Researcher: The target is a Corynebacterium pyridoxamine 5'-phosphate oxidase N-terminal domain-containing protein, with this sequence: MATLTDPMKEMISQQLPFLATVTDAKTLRPNLGPKRSLRVWDDHTLVYNENTGRQHYENLREGSLAAVAVVDWAELDGYRFIGPAEIHRTGPVWDACLAYAEAHGYAPPKAGVLIHVQQIYTLMIGAHAGELIDSDDPDYRV

The starting design is a 68-residue minibinder: DFFDDDDEGDMTPDQYVLGAYFAAKPFLEQKGNKKLAEAVIKMLEEKFPDNPVAQAVIEEIREIVENN

Computed backbone of the complex, before any changes:
């Protein structure tokens, strides 16, 4: 599993993250869109509130990896986080997602979703765009 | 009720296109993903018709598939 650094956590808290998921190889049904509730759960994990229970939810249930992009448009810098998802409809993760919705005046979610980060890429818009920073090993590749 | 449950009011169409591309790119870079690339291109053309950033991203997606 990869480790979220303080700069990564800060950007996640300040920018609107994007989520991408895909169905199985045969149907190849992508779902792409921002997830305002996406936030840090711990040093290795993101969490978001699944409010619709639709395409991302179905893709994740079918075993899609979650790919999350966050960009600082002012600095032209960013990260992509990739990992498997874990869907919670009861228990502590679910309870935290309900509390999050209540605290923000949002409707209750359909599920709470953990994303266990396994790979981290820099998105540095420019010469280094898309370079891998971490892949279960925090050392950056060349 | 389809894709997004959050308010995107501050995000420009260009930022939406780029954010979506940056998130989807690892799936597009896998070999044999021509069908996925076609689906993503179709989504971009339908949601952002005549947007120059979307057209540039579509070109990038086509190059990814051709180089795989």
């Amino acid at each position: 599993m990869a480790t979220l650094t303080d700069p990564m956590k800060e950007m996640i808290s300040q920018q609107l993250p994007f989520l991408a998921t895909v169905t199985d190889a045969k149907t190849l049904r992508p779902n792409l869109g921002p997830k305002r509730s996406l936030r840090v759960w711990d040093d290795h994990t993101l969490v978001y509130n699944e409010n619709t229970g639709r395409q991302h939810y179905e893709n994740l249930r079918e075993g899609s990896l979650a790919a999350v992009a966050v960009v600082d448009w002012a600095e032209l810098d960013g990260y992509r986080f990739i990992g498997p998802a874990e869907i919670h409809r009861t228990g502590p993760v679910w309870d935290a997602c309900l509390a999050y919705a209540e605290a923000h005046g949002y409707a209750p979610p359909k599920a709470g979703v953990l994303i266990h980060v396994q790979q981290i890429y820099t998105l540095m818009i420019g010469a280094h765009a898309g370079e891998l920073i971490d892949s279960d090993d925090p050392d950056y590749r060349v | 009720d389809f894709f997004d449950d959050d308010d995107e009011g501050d995000m420009t169409p260009d930022q939406y296109v780029l954010g979506a591309y940056f998130a989807a790119k690892p799936f597009l870079e896998q070999k044999g993903n021509k069908k996925l690339a076609e689906a993503v291109i179709k989504m971009l053309e339908e949601k952002f018709p005549d947007n120059p950033v979307a057209q540039a991203v579509i070109e990038e997606i086509r190059e990814i598939v051709e180089n795989n």

Where do they meet?

Modeller: The binder's first helix crosses a largely hydrophobic surface of target strands, including F18, A20, L32 and V71, bordered by W73 and R80. Its second helix lies by target L28 and P30, and its opening loop reaches target R36. Every structure and binding outcome here is a computed prediction, with no assay measurement behind it.

Researcher: What does K to Q at position 25 of the binder do?

Modeller: Predicted affinity rises. In the first helix, lysine only grazes target R80, whereas glutamine hydrogen-bonds to it. A neutral amide probably suits that arginine better than another positive charge. This candidate becomes the current lead.

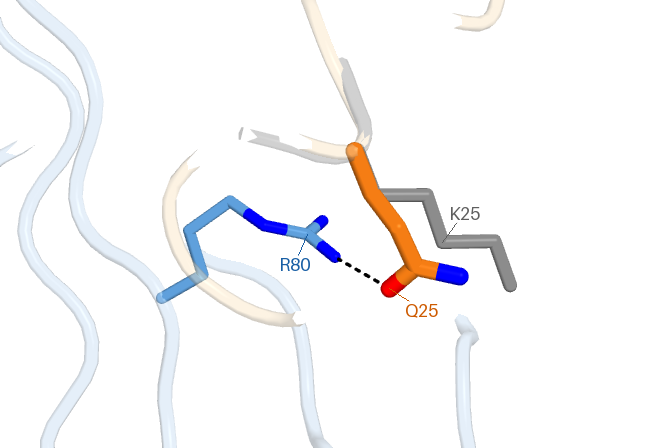
K to Q at position 25 beside target R80, with the old side chain gray, the new one orange and target residues blue. Here and below, any dashes link polar atoms that lie close in one sampled model; only those that persist from model to model count as bonds in the text.

Researcher: And Y to W at position 16, with L to I at position 18?

Modeller: Predicted affinity is about the same, so neither is kept. Both sit in the first helix. Tryptophan retains tyrosine's contacts with target F18 and P34 and adds L32, while isoleucine, like leucine, meets target W73. Binder D4 loses a backbone hydrogen bond with target L32, possibly offsetting the added packing.

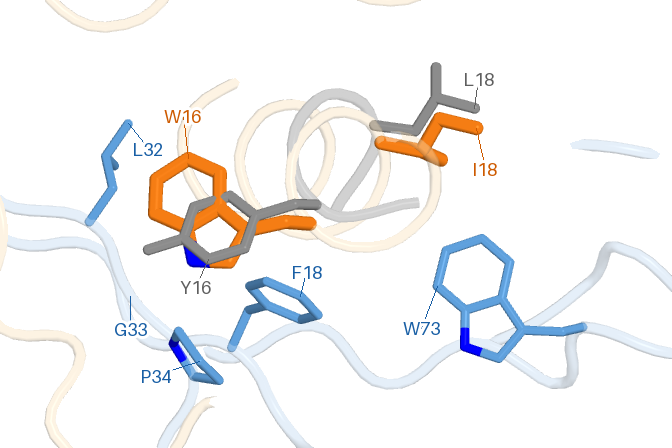
Y to W at position 16 and L to I at position 18, with target F18, L32, P34 and W73.

Researcher: What about F to I at position 2?

Modeller: Predicted binding hardly changes, and the current lead stays. This loop residue shifts its packing from target R29 to P30, keeping its backbone hydrogen bonds to target N31 and L32. Some contacts elsewhere disappear, including binder V40 against target P30.

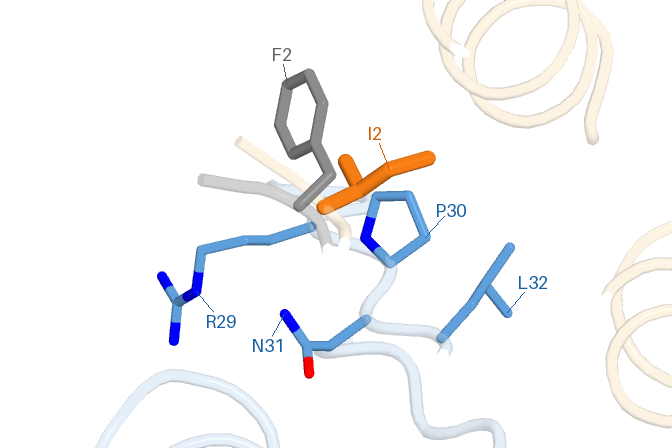
F to I at position 2, with target R29, P30, N31 and L32.

Researcher: How does F to H at position 27 fare?

Modeller: It is predicted to diminish binding and is dropped. Phenylalanine, in the first helix, rests against target A20, T21, V22, L65 and A67. Histidine keeps most of these and hydrogen-bonds to the target backbone, but its polar ring may suit this greasy patch less well. Binder F22 also loses its hydrogen bond to target R80.

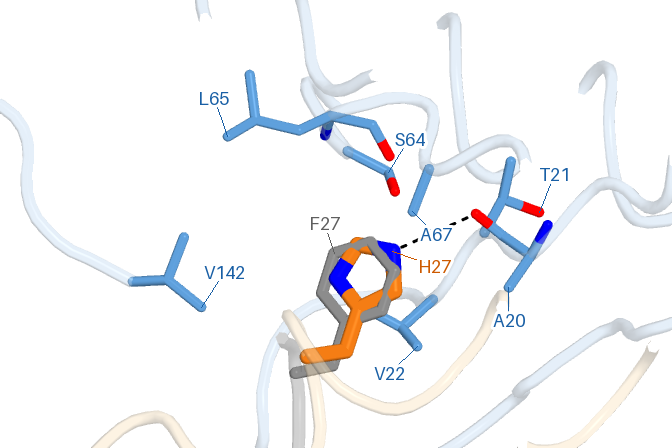
F to H at position 27, with target A20, V22, L65 and A67.

Researcher: And A to L at position 39?

Modeller: Predicted affinity increases, and the substitution is kept. From the second helix, alanine touches only target P30. Leucine reaches target L28 too, plausibly burying more nonpolar surface.

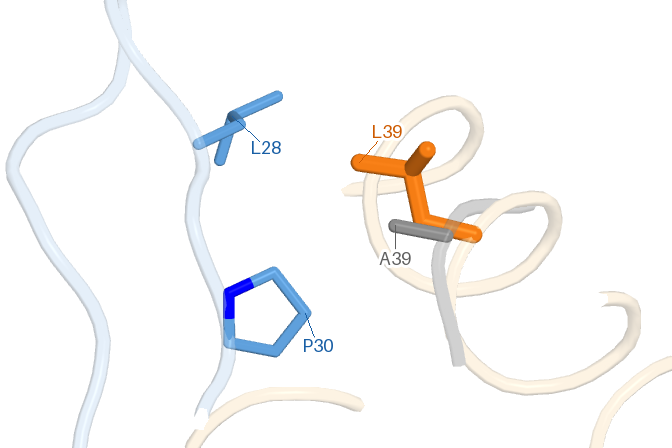
A to L at position 39, with target L28 and P30.

Researcher: What of L to F at position 18, with F to I at position 27?

Modeller: Predicted affinity falls sharply, so both are discarded. In the current lead, L18 meets target W73 and F27 covers the patch around target V22. This candidate cannot be placed reliably on the target, so no new contacts explain the fall, and either substitution could be responsible.

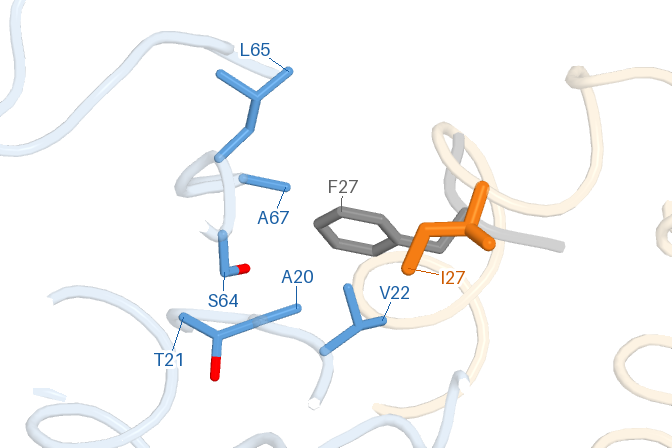
F to I at position 27, with target A20, T21, V22 and A67.

Researcher: How about D to E at position 7, with G to I at position 19?

Modeller: Predicted affinity decreases steeply, and neither is kept. Beforehand, loop residue D7 forms a salt bridge with target R36, and G19 in the first helix skims target F18, A69 and W73. The new arrangement is too uncertain to read. A longer acid or an isoleucine branching close to the backbone might fit poorly.

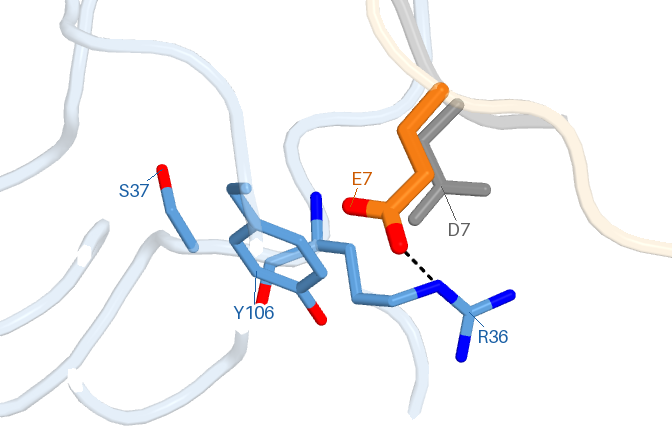
D to E at position 7, with target R36, S37 and Y106.

Researcher: And G to R at position 9, with M to F at position 11?

Modeller: This pair in the opening loop is predicted to diminish binding, so the current lead stands. Glycine has no stable contact, while arginine brings a positive charge near target R36. Phenylalanine keeps methionine's contacts with target L16 and F18 and adds P34. Repulsion is a plausible cause, though the two effects are not separated.

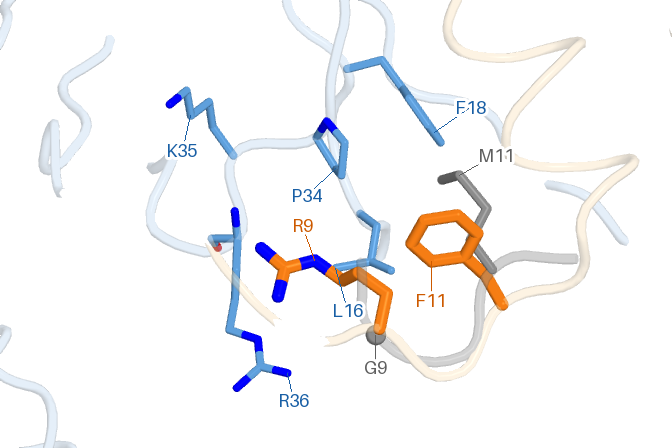
G to R at position 9 and M to F at position 11, with target L16, F18, P34 and R36.

Researcher: What happens with F to I at position 2 and G to L at position 19?

Modeller: Predicted affinity rises, and both are carried forward. Where glycine hardly reaches the target, leucine settles against F18, A69, V70, V71 and W73. Isoleucine adds contact with target P30 and a backbone hydrogen bond with L32. Since it made little difference alone in an earlier lead, leucine probably supplies the gain.

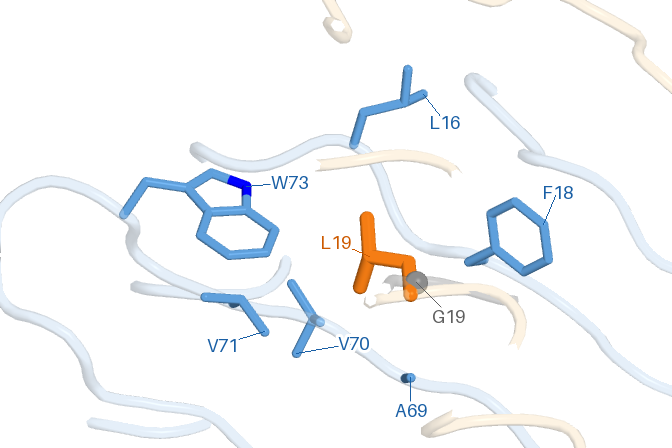
G to L at position 19, with target F18, A69, V70, V71 and W73.

Researcher: And E to A at position 8, with A to L at position 24?

Modeller: Together they are predicted to boost binding, and both join the current lead. Loop position 8 only brushes target L16 and P34 either way. In the first helix, L24 turns alanine's glancing contact with target A20 and L32 into close hydrophobic packing, which may help, though neither substitution is tested alone.

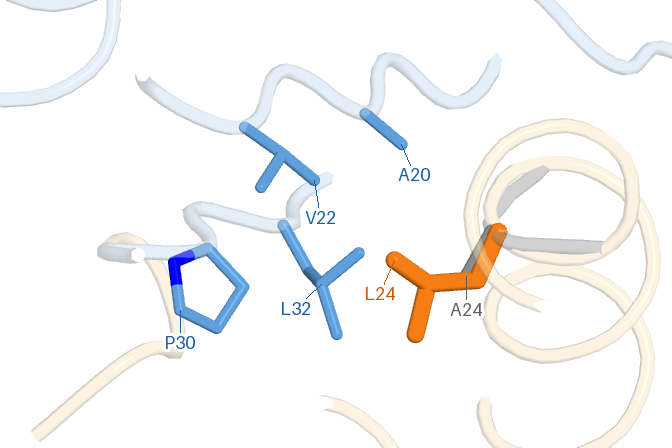
A to L at position 24, with target A20, V22, P30 and L32.

Researcher: What about D to S at position 1, with D to R at position 6?

Modeller: Predicted affinity increases, making this the current lead. The loop contacts do not explain it: position 1 loses a backbone hydrogen bond to target Q55, and position 6 trades a salt bridge with target K35 for a like charge beside it.

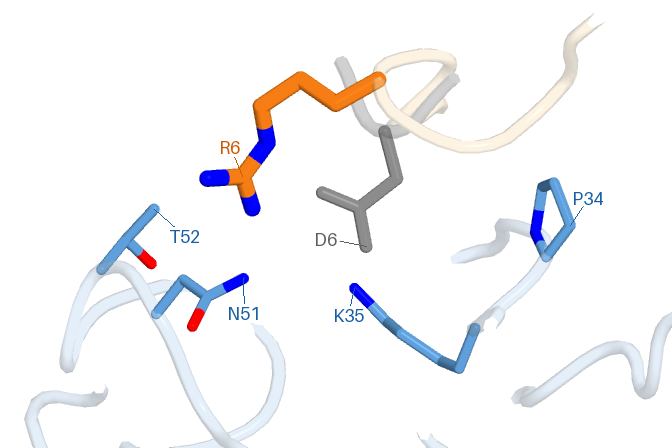
D to R at position 6, with target P34, K35, N51 and T52.

Researcher: How do Y to F at position 21 and E to R at position 60 fare?

Modeller: Predicted affinity stays roughly level, and neither is adopted. Neither ring at position 21 engages the target consistently. In the third helix, arginine reaches target L132 and forms a salt bridge with D134, where glutamate has no lasting contact. Binder E29 also comes near that aspartate, perhaps cancelling the benefit.

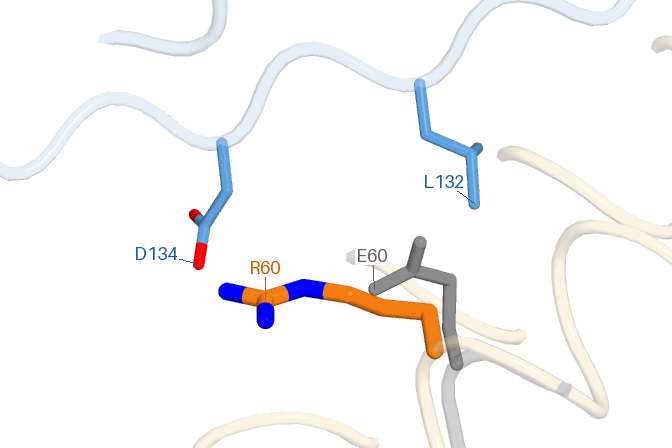
E to R at position 60, with target L132 and D134.

Researcher: And Y to F at position 21, with N to G at position 33?

Modeller: There is little change in predicted binding, so the current lead holds. Position 21 again lacks a stable partner, and glycine in the loop gives up only a faint contact with target L28. Binder Q25 loses its hydrogen bond to target R80 without evident cost.

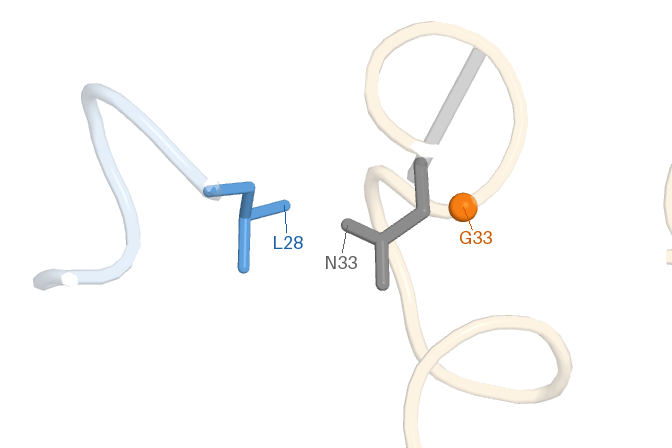
N to G at position 33, with target L28.

Researcher: What of R to D at position 6, with L to G at position 19?

Modeller: Predicted affinity falls, so R6 and L19 stay. Aspartate removes the like charge near target K35 but merely grazes T52, without regaining the salt bridge. Glycine gives up leucine's close fit between target F18, V71 and W73. Either reversal could contribute.

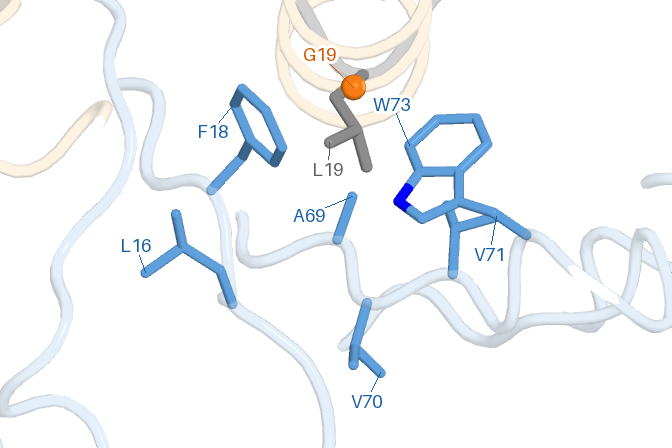
L to G at position 19, with target F18, A69, V71 and W73.

Researcher: And D to W at position 7, with P to W at position 26?

Modeller: They are predicted to diminish binding greatly and are dropped. W7 keeps contact with target P34 but loses K35, along with aspartate's salt bridge and hydrogen bond to R36. In the first helix, W26 keeps target I82 and exchanges R80 and V142 for L65 and a hydrogen bond to Y121. The lost polar anchor, the added bulk or both may be responsible.

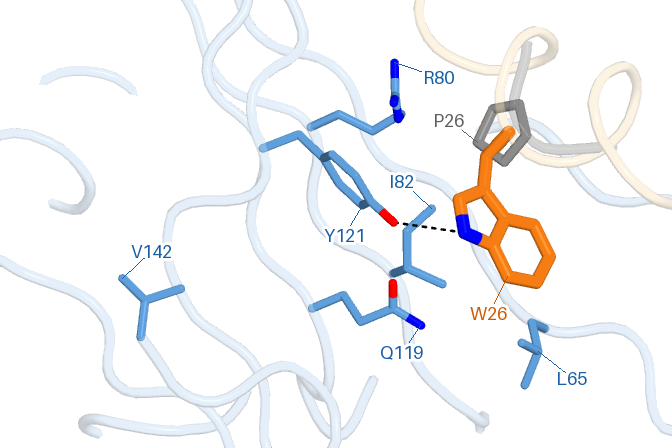
P to W at position 26, with target L65, R80, I82, Y121 and V142.

Researcher: How about L to A at position 19, with Q to K at position 25?

Modeller: Predicted affinity is essentially unchanged, and the current lead remains. Of leucine's partners, alanine retains only target F18. Lysine swaps the hydrogen bond to target R80 for a salt bridge with D134, while binder L18 and F22 gain target L132 and I125, respectively. These contacts may compensate, so leucine is not indispensable in every setting.

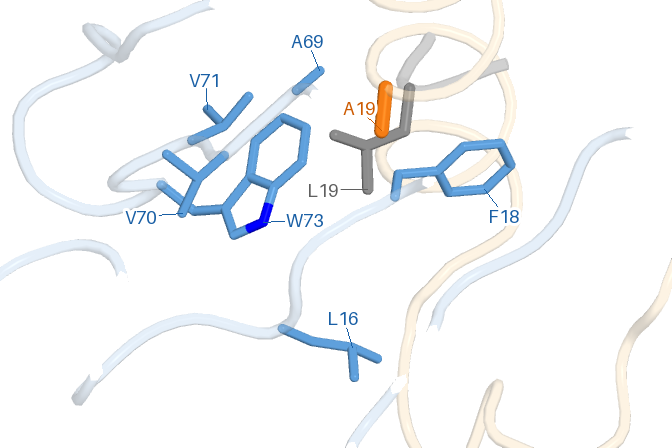
L to A at position 19, with target F18, A69, V71 and W73.

Researcher: And L to Y at position 18, with L to V at position 19?

Modeller: Predicted affinity decreases, and neither is kept. Tyrosine lies against target W73 as leucine does. Valine touches target F18 and A69 but falls short of V70, V71 and W73. Lost packing with nothing gained elsewhere may be the reason, though tyrosine could contribute.

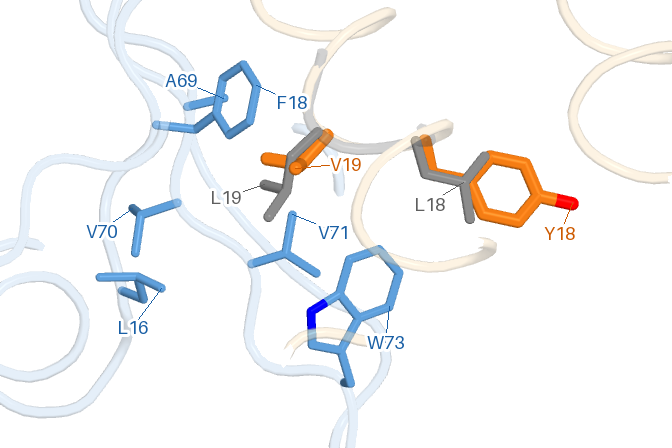
L to Y at position 18 and L to V at position 19, with target F18, A69, V71 and W73.

Researcher: Which candidate is best overall?

Modeller: The lead carrying S1, I2, R6, A8, L19, L24, Q25 and L39, whose predicted affinity is far above the starting design's: SIFDDRDAGDMTPDQYVLLAYFALQPFLEQKGNKKLAELVIKMLEEKFPDNPVAQAVIEEIREIVENN

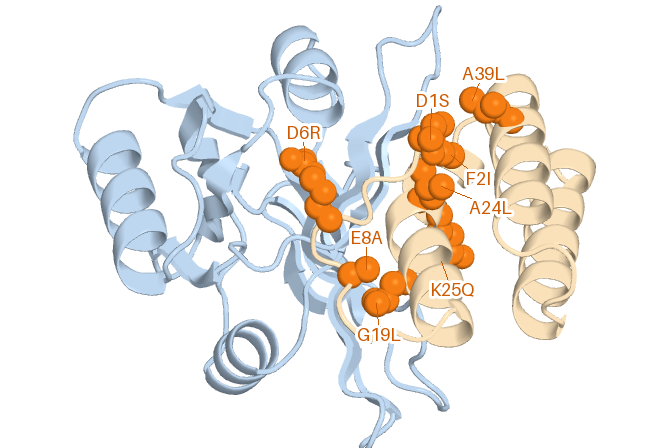
The final complex, with the target pale blue, the binder pale orange and side chains that differ from the start as orange spheres.

Researcher: What does this target want from a binder?

Modeller: The predictions favor a hydrophobic helix face, confidently modelled in this design: L19 between target F18, V71 and W73, L24 against target A20 and L32, and F27 over target V22 and A67. L39 extends that surface to target P30, and neutral Q25 suits target R80. In the opening loop, they favor backbone pairing of positions 2 and 4 with target L32, and aspartate at position 7 beside target R36.

They disfavor histidine at position 27. With less certainty, because these substitutions come in pairs, they also argue against isoleucine there, isoleucine or valine at position 19, arginine at position 9, tryptophan at position 26 and replacing D7. An added hydrogen bond or salt bridge does not reliably raise predicted affinity, so weigh each against what the rest of the interface loses.